# Side-chain swaps in an antibody against 8-oxo-dGTP diphosphatase

The binder, an antibody Fv, covers a patch of loops, strands and helical segments on 8-oxo-dGTP diphosphatase from an Acetobacteraceae bacterium. This surface mixes charged side chains with prolines, leucines and aromatics.

Target sequence: MTSILLVSAALLINKNNQIIITQRPQGKPLAGLWEFPGGKVETGETPEEALQRELKEELNINALVKEMEPLSFASFTYPKFHLLMPLFVIRRWTGDLTPKENQALKAISLSELKNFDMPPADIPLIPLIESFLQNEIL

Starting antibody: VH: EVKLVESGGGLVKPGGSLKLSCTASGITFDHKSLSWVRQIPEKRLEWVASITDTLGIYYPDSVKGRFTISRDNVRNILYLQMSSLRSEDTALYYCARGYNLDYWGQGTLVTVSS VL: DIVMTQAAFSNPVTLGTSASISCRSTKSVTYTDRAAGFYWYLQKPGQSPQLLIYQVIHLASGVPDRFSSSGSGTDFTLRISRVEAEDVGVYYCAQALDRPYTFGGGTKLEIK

In silico complex, binder last:
Amino acid sequence: MTSILLVSAALLINKNNQIIITQRPQGKPLAGLWEFPGGKVETGETPEEALQRELKEELNINALVKEMEPLSFASFTYPKFHLLMPLFVIRRWTGDLTPKENQALKAISLSELKNFDMPPADIPLIPLIESFLQNEIL
Amino acid sequence: EVKLVESGGGLVKPGGSLKLSCTASGITFDHKSLSWVRQIPEKRLEWVASITDTLGIYYPDSVKGRFTISRDNVRNILYLQMSSLRSEDTALYYCARGYNLDYWGQGTLVTVSS
Amino acid sequence: DIVMTQAAFSNPVTLGTSASISCRSTKSVTYTDRAAGFYWYLQKPGQSPQLLIYQVIHLASGVPDRFSSSGSGTDFTLRISRVEAEDVGVYYCAQALDRPYTFGGGTKLEIK
């Protein structure tokens, strides 16, 4: 039986319609890959609560659960676990975006996203994000 | 057409220096990690250096302090400055793009011999 | 450093049959967060290495689906169903979970 690993991720969109990505820092596994911010859902948390905690820890921002819109999810079977990674759209938060783990941070356009080294789980989300943003109602 | 081309290899005496270059056409280095990987003919591959798009730099202990990797994203060129060369540095040196090493050049031969 | 170990040769194979190539690491190279740091590369005669499989299970662009990879932790297997003449070469496993990145010694696949 394959256990499920639940990881919550954020599509942070700023006022200029740029997407926030972070680079895994030196000293961490897979250092140098760019990824959507987020992390593992811990025991007793919802995916949204985990994301709120991770965004505060990693980026010094407070994003309320009510500001999180589910977009889609990544789903991959690895030999020892199945990754399930919901992606939430967040357009509003408080605090100044400040990397707190020595990670690099970039605000980029959606079209630039495919030019970055990203984990395979994040890559299939790109066309889904494109479709979501093309059909968005504000 | 995507192409990576290494240059600057040659014959050098132990203790000498060489500077390798890698140029790209058909792609840009942009936001990708770049690496040098070397291979002794008919033997294993050995990672030599990597540099991220944010200028994070990584070396194995075997070359740390002797080799310097750098990149020029405007000119789309990757460099490897090698100094204090040893006979065990004799290899074909490949340039590779991306964290996954998804594009490789044809290699440039470095021979360290007295 | 994480040592990646492969046999230097596979048994020669008959065209159209299956082949398997094994790789073992001294430390787990699967990663539980978002990705795994395990790779397969193919070096055809007279060519540079080319990416075959990344992060354990994902086929690189243009790689036919008769290639597959499995394994976890420290033990990994590349399987080729219906071996073709173009599959001749040396297959390298590698880990890029942590620096230094390390390669196996390569396994030569030969056709009978």

Numbering runs sequentially along each chain. All structures and outcomes here are computed predictions, not measurements. Each step modifies the incumbent, meaning the best design so far, and is judged against it.

## Step 1: heavy-chain K32R + light-chain T30P

Heavy-chain K32 lies against target N115 and F116 and forms a salt bridge with D117, while light-chain T30 has no stable contact. Predicted binding is improved, and both swaps stay.

R32 keeps the bridge and adds hydrogen bonds to the target backbone at K114 and N115. Arginine's extra donors plausibly help, though P30, still without a partner, could contribute by stiffening its loop.

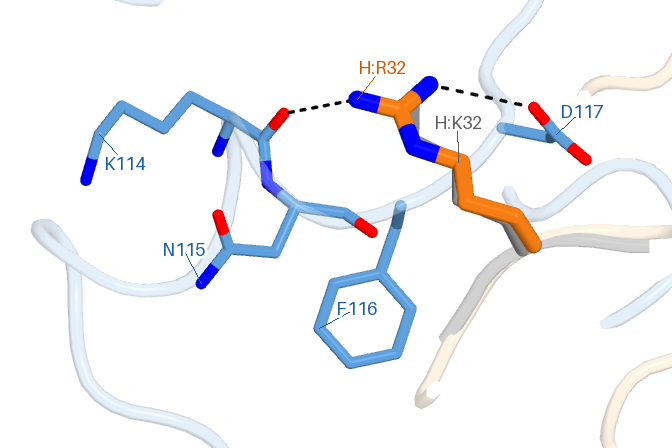
Heavy-chain K32R beside target K114, N115 and D117, with the old side chain gray, the new one orange and the target blue. These views use one predicted model apiece and draw its polar contacts as dashes; the text follows the consensus of the predictions, so the two can differ.

## Step 2: light-chain D33E

Light-chain D33 pairs with target R24 and touches K40. With this swap alone, the modelled interface improves, so E33 joins the incumbent.

The glutamate rests on target L5, V7 and K40, though the R24 bridge is absent from this model. One more methylene probably lets it reach the nonpolar strand residues while keeping an acid near basic ones.

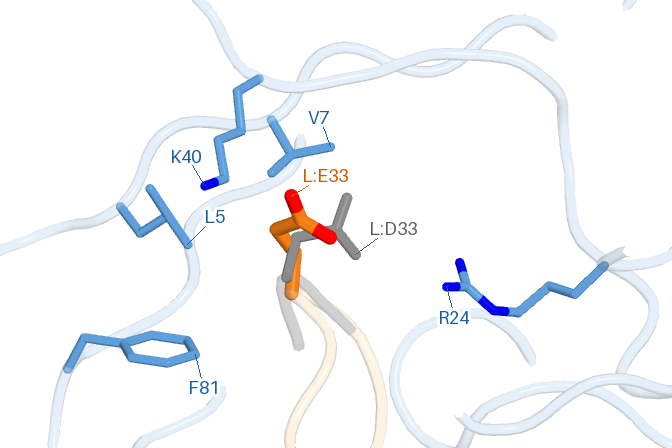
Light-chain D33E among target L5, V7, R24 and K40.

## Step 3: heavy-chain D30S + S33W

Heavy-chain D30 touches target N115, and S33 bonds to D117 through its backbone. Predicted binding is essentially unchanged, and the incumbent stands.

W33 keeps that bond and reaches target G32, but S30 only grazes N115 and light-chain R34 loses its bridge to target E35. Gains and losses may cancel.

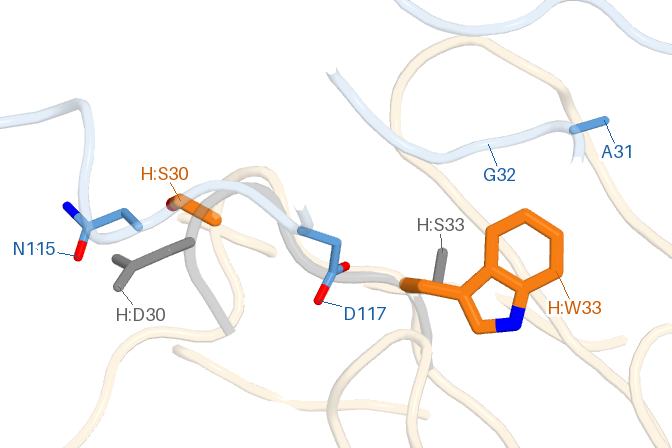
Heavy-chain S33W and D30S near target G32, N115 and D117.

## Step 4: heavy-chain S33W + light-chain R99F

Heavy-chain S33 offers its backbone bond to target D117, and light-chain R99 has no lasting partner. The pair is inferior by the score and is dropped.

W33 settles on target A31 and G32, F99 finds no partner, and light-chain contacts with target P79 and P120 disappear. The bulky indole may shift the antibody's seating.

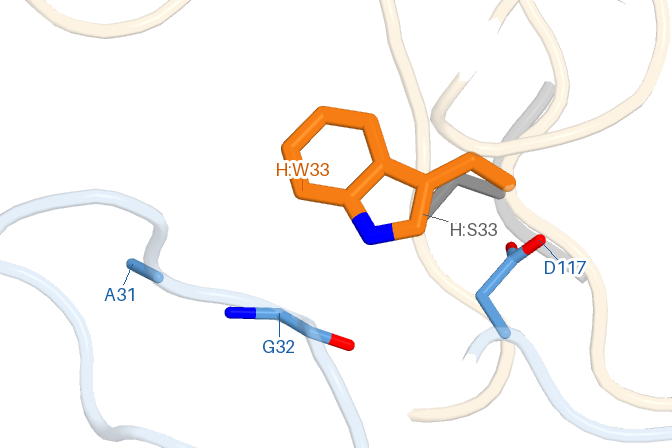
Heavy-chain S33W with target A31, G32 and D117.

## Step 5: heavy-chain G98N + light-chain Y31F

Heavy-chain G98 brushes target D117, and light-chain Y31 leans on P79. The modelled interface deteriorates, so neither swap is kept.

F31 moves to target F81. N98 presses against D117, which loses its salt bridge to heavy-chain R32, suggesting that a side chain here crowds the aspartate.

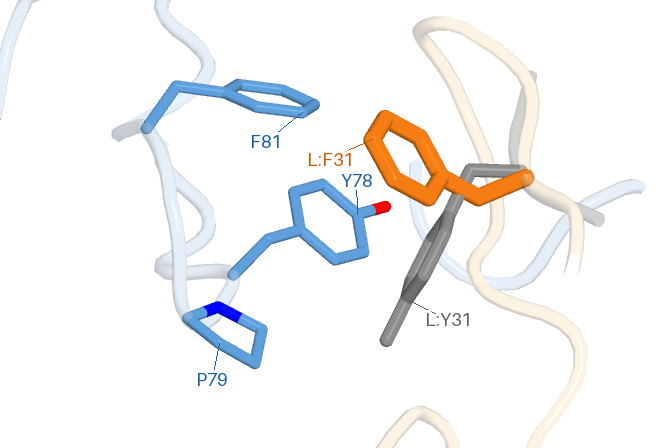
Light-chain Y31F beside target Y78, P79 and F81.

## Step 6: heavy-chain Y58K + light-chain Y31R

These tyrosines rest on target Q26 and P79, respectively. Predicted binding stays about level, leaving the incumbent in place.

Heavy-chain K58 hardly reaches Q26, and light-chain R31 lies along target F81. Neither ring appears essential in this design.

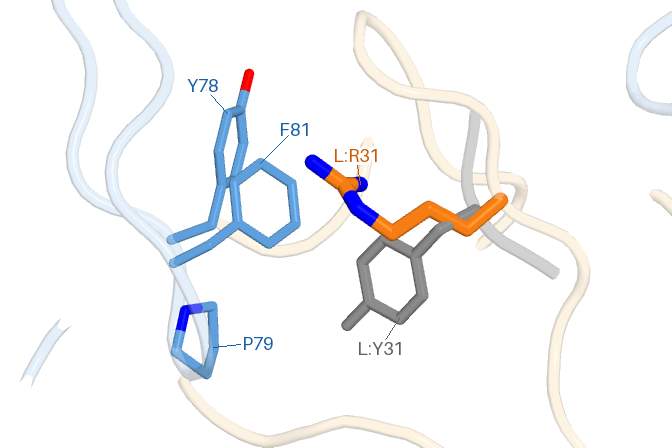
Light-chain Y31R beside target Y78, P79 and F81.

## Step 7: light-chain E33R + A96S

Light-chain E33 contacts target L5, V7 and K40, while A96 skims L30. Predicted binding is sharply reduced, and both swaps are discarded.

R33 still touches L5 and V7 but brings a positive charge close to target R24. Repulsion is the likeliest cause, although S96, which makes no stable contact, is not tested separately.

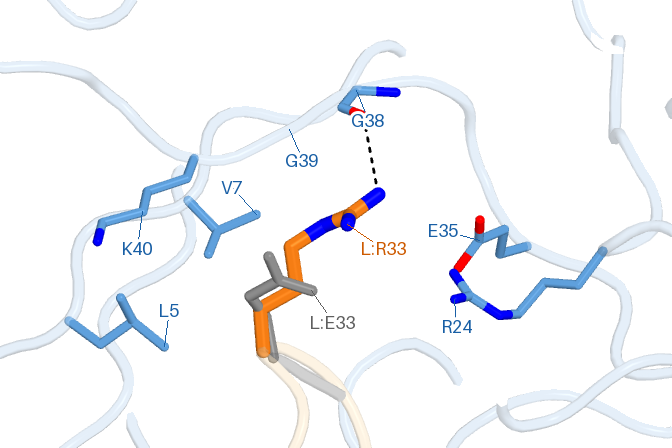
Light-chain E33R among target L5, V7, R24 and K40.

## Step 8: light-chain R34K + A96V + R99F

Light-chain R34 bridges target E35 and D122, lies against M85 and P119, and bonds to Y78 and the F36 backbone. A96 skims target L30, and R99 has no firm contact. The trio is superior by the score and becomes the incumbent.

K34 retains both bridges, the Y78 bond and the M85 and P119 contacts, despite losing F36 and sitting near target R24. Heavy-chain H31 gains a backbone bond to target D117. Lysine's compact tip may suit the site, but V96 and F99, neither touching the target steadily, could act indirectly.

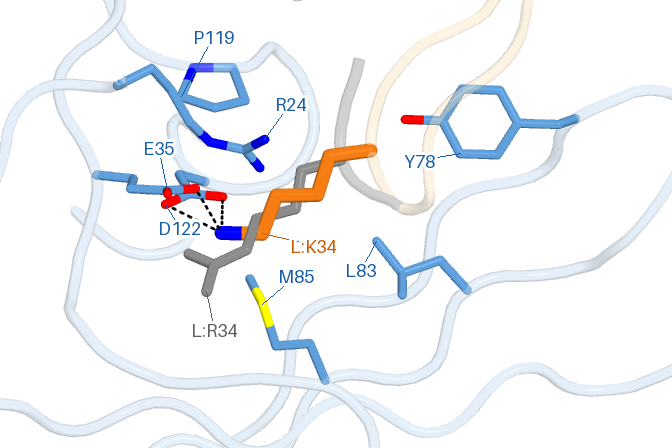
Light-chain R34K with target R24, E35, M85, P119 and D122.

## Step 9: heavy-chain D30S + S33W + light-chain K34R

Heavy-chain D30 and S33 meet target N115 and D117, and light-chain K34 bridges E35 and D122. Predicted binding is reduced, so the incumbent holds.

R34 recovers the bond to target F36 and W33 reaches P29 and G32, but S30 lets go of N115. Heavy-chain H31 also loses its backbone bonds to target N115 and D117, a plausible cost.

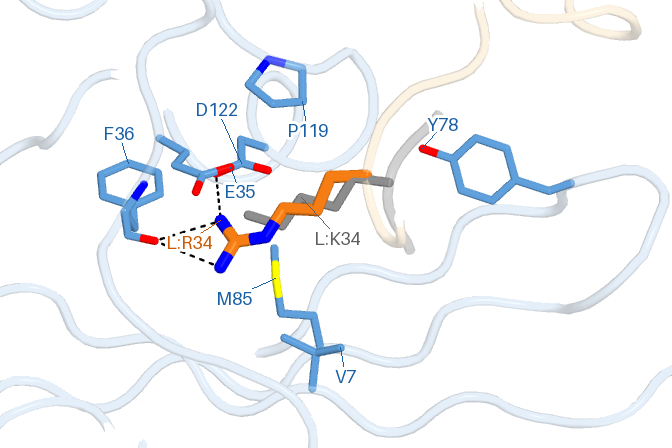
Light-chain K34R with target E35, F36, M85 and D122.

## Step 10: heavy-chain S33W + light-chain K34R

The same heavy-chain S33 bond to target D117 and light-chain K34 salt bridges are in play, now with heavy-chain D30 retained. The modelled interface deteriorates markedly, and the pair is rejected.

W33 spreads over target A31, G32, L33 and D117, while heavy-chain D30 and H31 lose contacts with N115. The contacts do not clearly explain why this falls further than step 9.

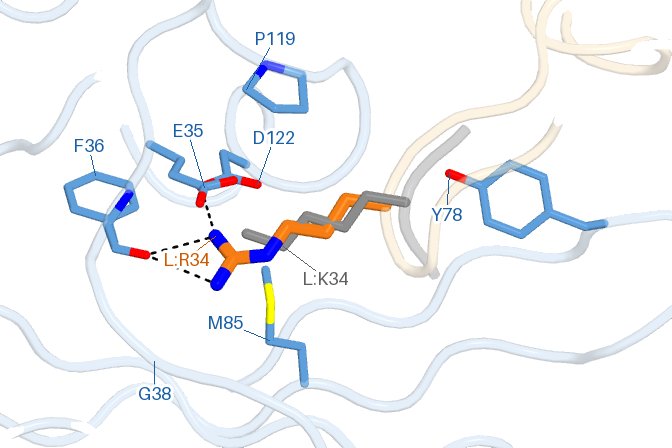
Light-chain K34R near target E35, F36, P119 and D122.

## Step 11: heavy-chain S33W + Y58R + light-chain K34R

Heavy-chain Y58 bonds to the target G27 backbone, while heavy-chain S33 holds D117 and light-chain K34 holds E35 and D122. This combination is far inferior by the score and is set aside.

R58 gives up the G27 bond, W33 touches target G32, and R34 keeps both bridges. Heavy-chain H31 loses its bond to target D117. Since S33W was tolerated alongside R34 in step 3, these setbacks hint that lysine matters, without isolating it.

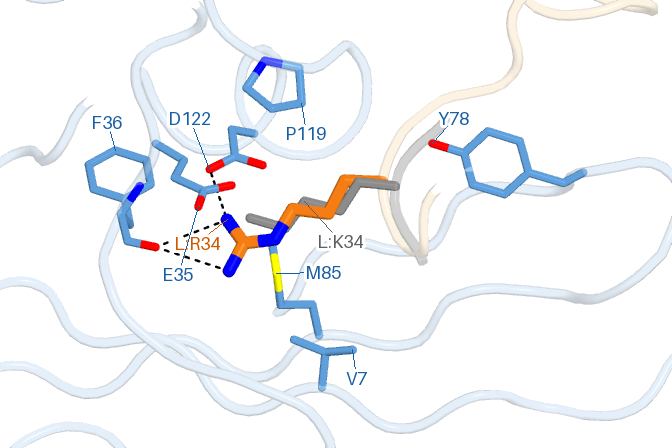
Light-chain K34R amid target E35, Y78, M85 and D122.

## Step 12: heavy-chain Y99H

Heavy-chain Y99 covers target L30 and L33, and its backbone bonds to D117. Predicted binding is about the same, so tyrosine stays.

H99 trades L30 for an additional hydrogen bond to D117, while heavy-chain R32 loses its bridge there. It looks like an even exchange.

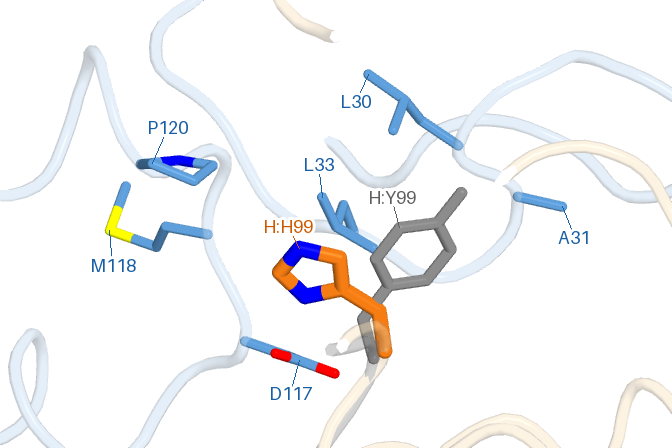
Heavy-chain Y99H beside target L30, L33 and D117.

## Step 13: heavy-chain G98S + light-chain E33G

Heavy-chain G98 sits at the edge of target D117. Light-chain E33, in this incumbent, bridges target R24 and touches V7 and K40. Predicted binding is greatly reduced, and neither swap survives.

S98 gains a hydrogen bond to D117, but G33 has no side chain to fill the glutamate's place. Losing both charge and packing probably dominates.

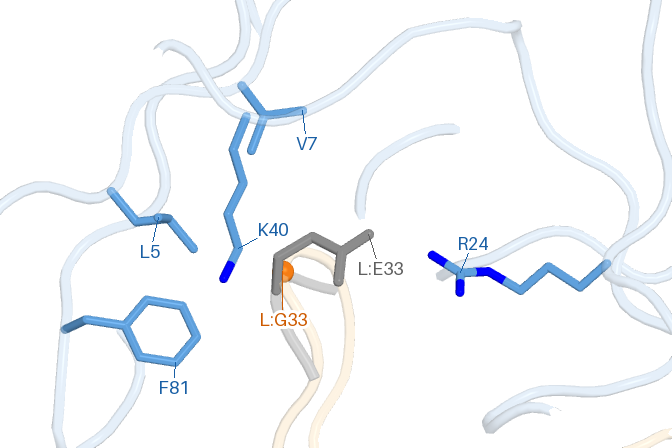
Light-chain E33G among target L5, V7, R24 and K40.

## Step 14: heavy-chain T54R + light-chain A35M + V56F

Heavy-chain T54 bonds to target Q23. Light-chain A35 touches target L30 and bonds to Y78 through its backbone, and V56 meets P79. The modelled interface deteriorates, leaving the incumbent unchanged.

R54 extends to target R24, Q26 and A104, and F56 stays on P79. M35 reaches target L33 but forfeits the Y78 bond, so its bulk may displace the loop.

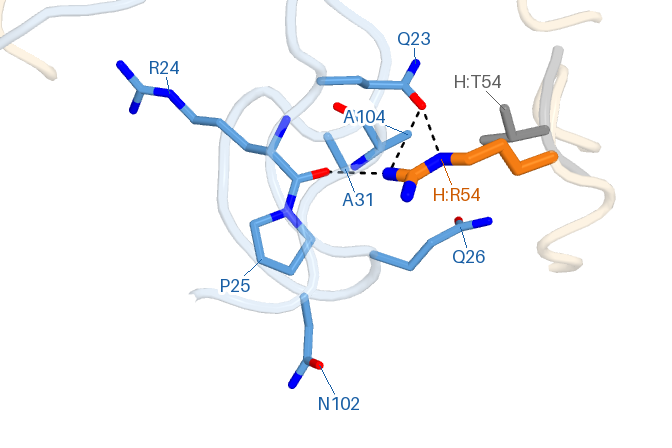
Heavy-chain T54R with target Q23, R24, Q26 and A104.

## Step 15: heavy-chain H31F + light-chain Q55F + V56I

Heavy-chain H31 touches target F116 and pairs backbones with N115 and D117. Light-chain Q55 rests on target Y78 and P120, and V56 on P79. The result is far inferior by the score and is not carried forward.

F31 reaches target K106 but loses the N115 bond, F55 adds A121, and I56 remains on P79. Burying polar groups under phenyl rings could be costly, though the contacts hardly explain so large a drop.

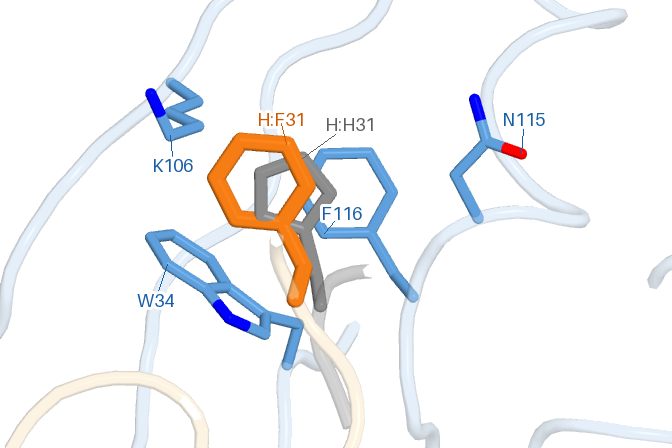
Heavy-chain H31F near target K106, N115 and F116.

## Step 16: heavy-chain H31T + Y99I

Heavy-chain H31 pairs with the target backbone at N115 and D117, while Y99 covers L30 and L33. Predicted binding is reduced, and both originals stay.

T31 bonds to N115 but no longer to D117, and I99 shifts from L30 toward target G32. Light-chain E33 also loses its bridge to target R24. Because H99 gave up L30 without penalty, the lost polar links are likelier culprits.

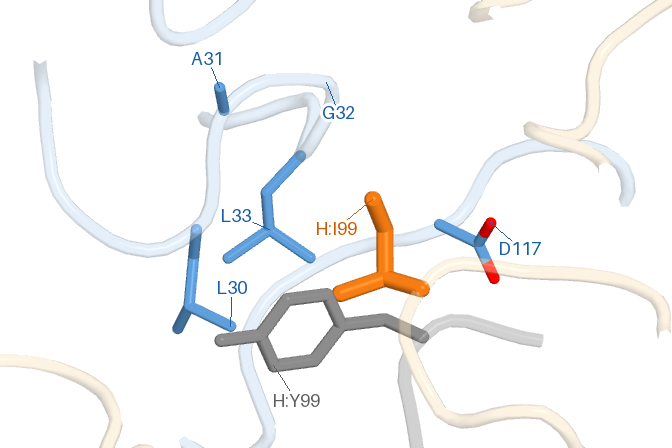
Heavy-chain Y99I with target L30, G32, L33 and D117.

## Step 17: heavy-chain S33A + Y58K + light-chain A35Y

Heavy-chain S33 and Y58 bond to target D117 and G27, respectively, and light-chain A35 contacts L30 and Y78. The modelled interface deteriorates severely, so all three swaps are dropped.

A33 keeps its backbone bond, but K58 detaches. Like methionine before it, Y35 gains target L33 and loses the Y78 bond, and the light-chain E33 bridge to target R24 goes too. Crowding of this light-chain loop is a reasonable guess.

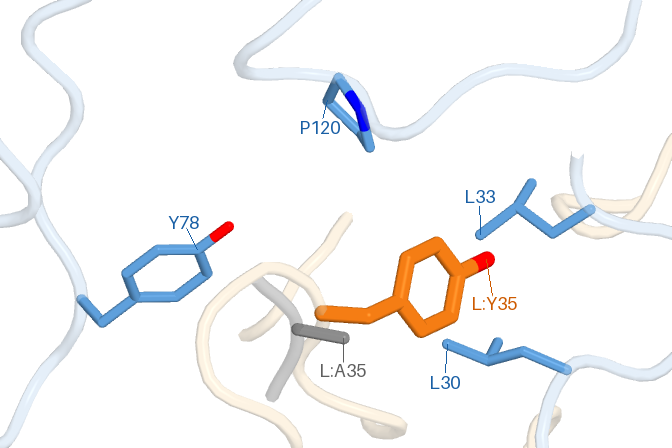
Light-chain A35Y beside target L30, L33 and Y78.

## What this target wants from a binder

The best design comes from step 8, carrying heavy-chain K32R and light-chain T30P + D33E + R34K + A96V + R99F. Its predicted binding is much improved over the start, and its interface is modelled with confidence.

Best design: VH: EVKLVESGGGLVKPGGSLKLSCTASGITFDHRSLSWVRQIPEKRLEWVASITDTLGIYYPDSVKGRFTISRDNVRNILYLQMSSLRSEDTALYYCARGYNLDYWGQGTLVTVSS VL: DIVMTQAAFSNPVTLGTSASISCRSTKSVPYTEKAAGFYWYLQKPGQSPQLLIYQVIHLASGVPDRFSSSGSGTDFTLRISRVEAEDVGVYYCAQVLDFPYTFGGGTKLEIK

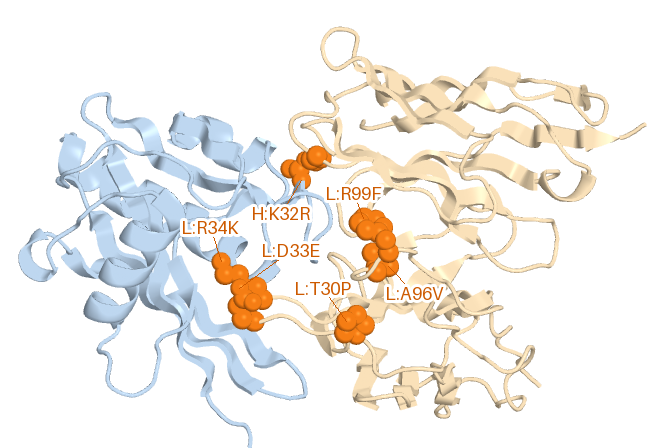
The whole final complex, with the target pale blue, the binder pale orange and side chains that differ from the start as orange spheres.

On the light chain, the predictions favor adjacent, opposite charges: glutamate at 33 for target V7, R24 and K40, and a base at 34, probably lysine, for target E35 and D122. A small residue at 35 appears to preserve the backbone bond to target Y78.

On the heavy chain, they favor gripping the target's K114 to D117 stretch with H31, R32 and S33, largely through backbone bonds. D53 and T54 supply hydrogen bonds to target Q23, and position 99 accepts tyrosine or histidine against target L33.

The designs predicted to bind less well, all with multiple swaps, argue against arginine or glycine at light-chain 33, bulk at light-chain 35, and replacing heavy-chain H31 or G98. Tryptophan at heavy-chain 33 adds contacts but never appears in an improved design. Here, the predictions favor matched charges and intact backbone bonds over extra bulk.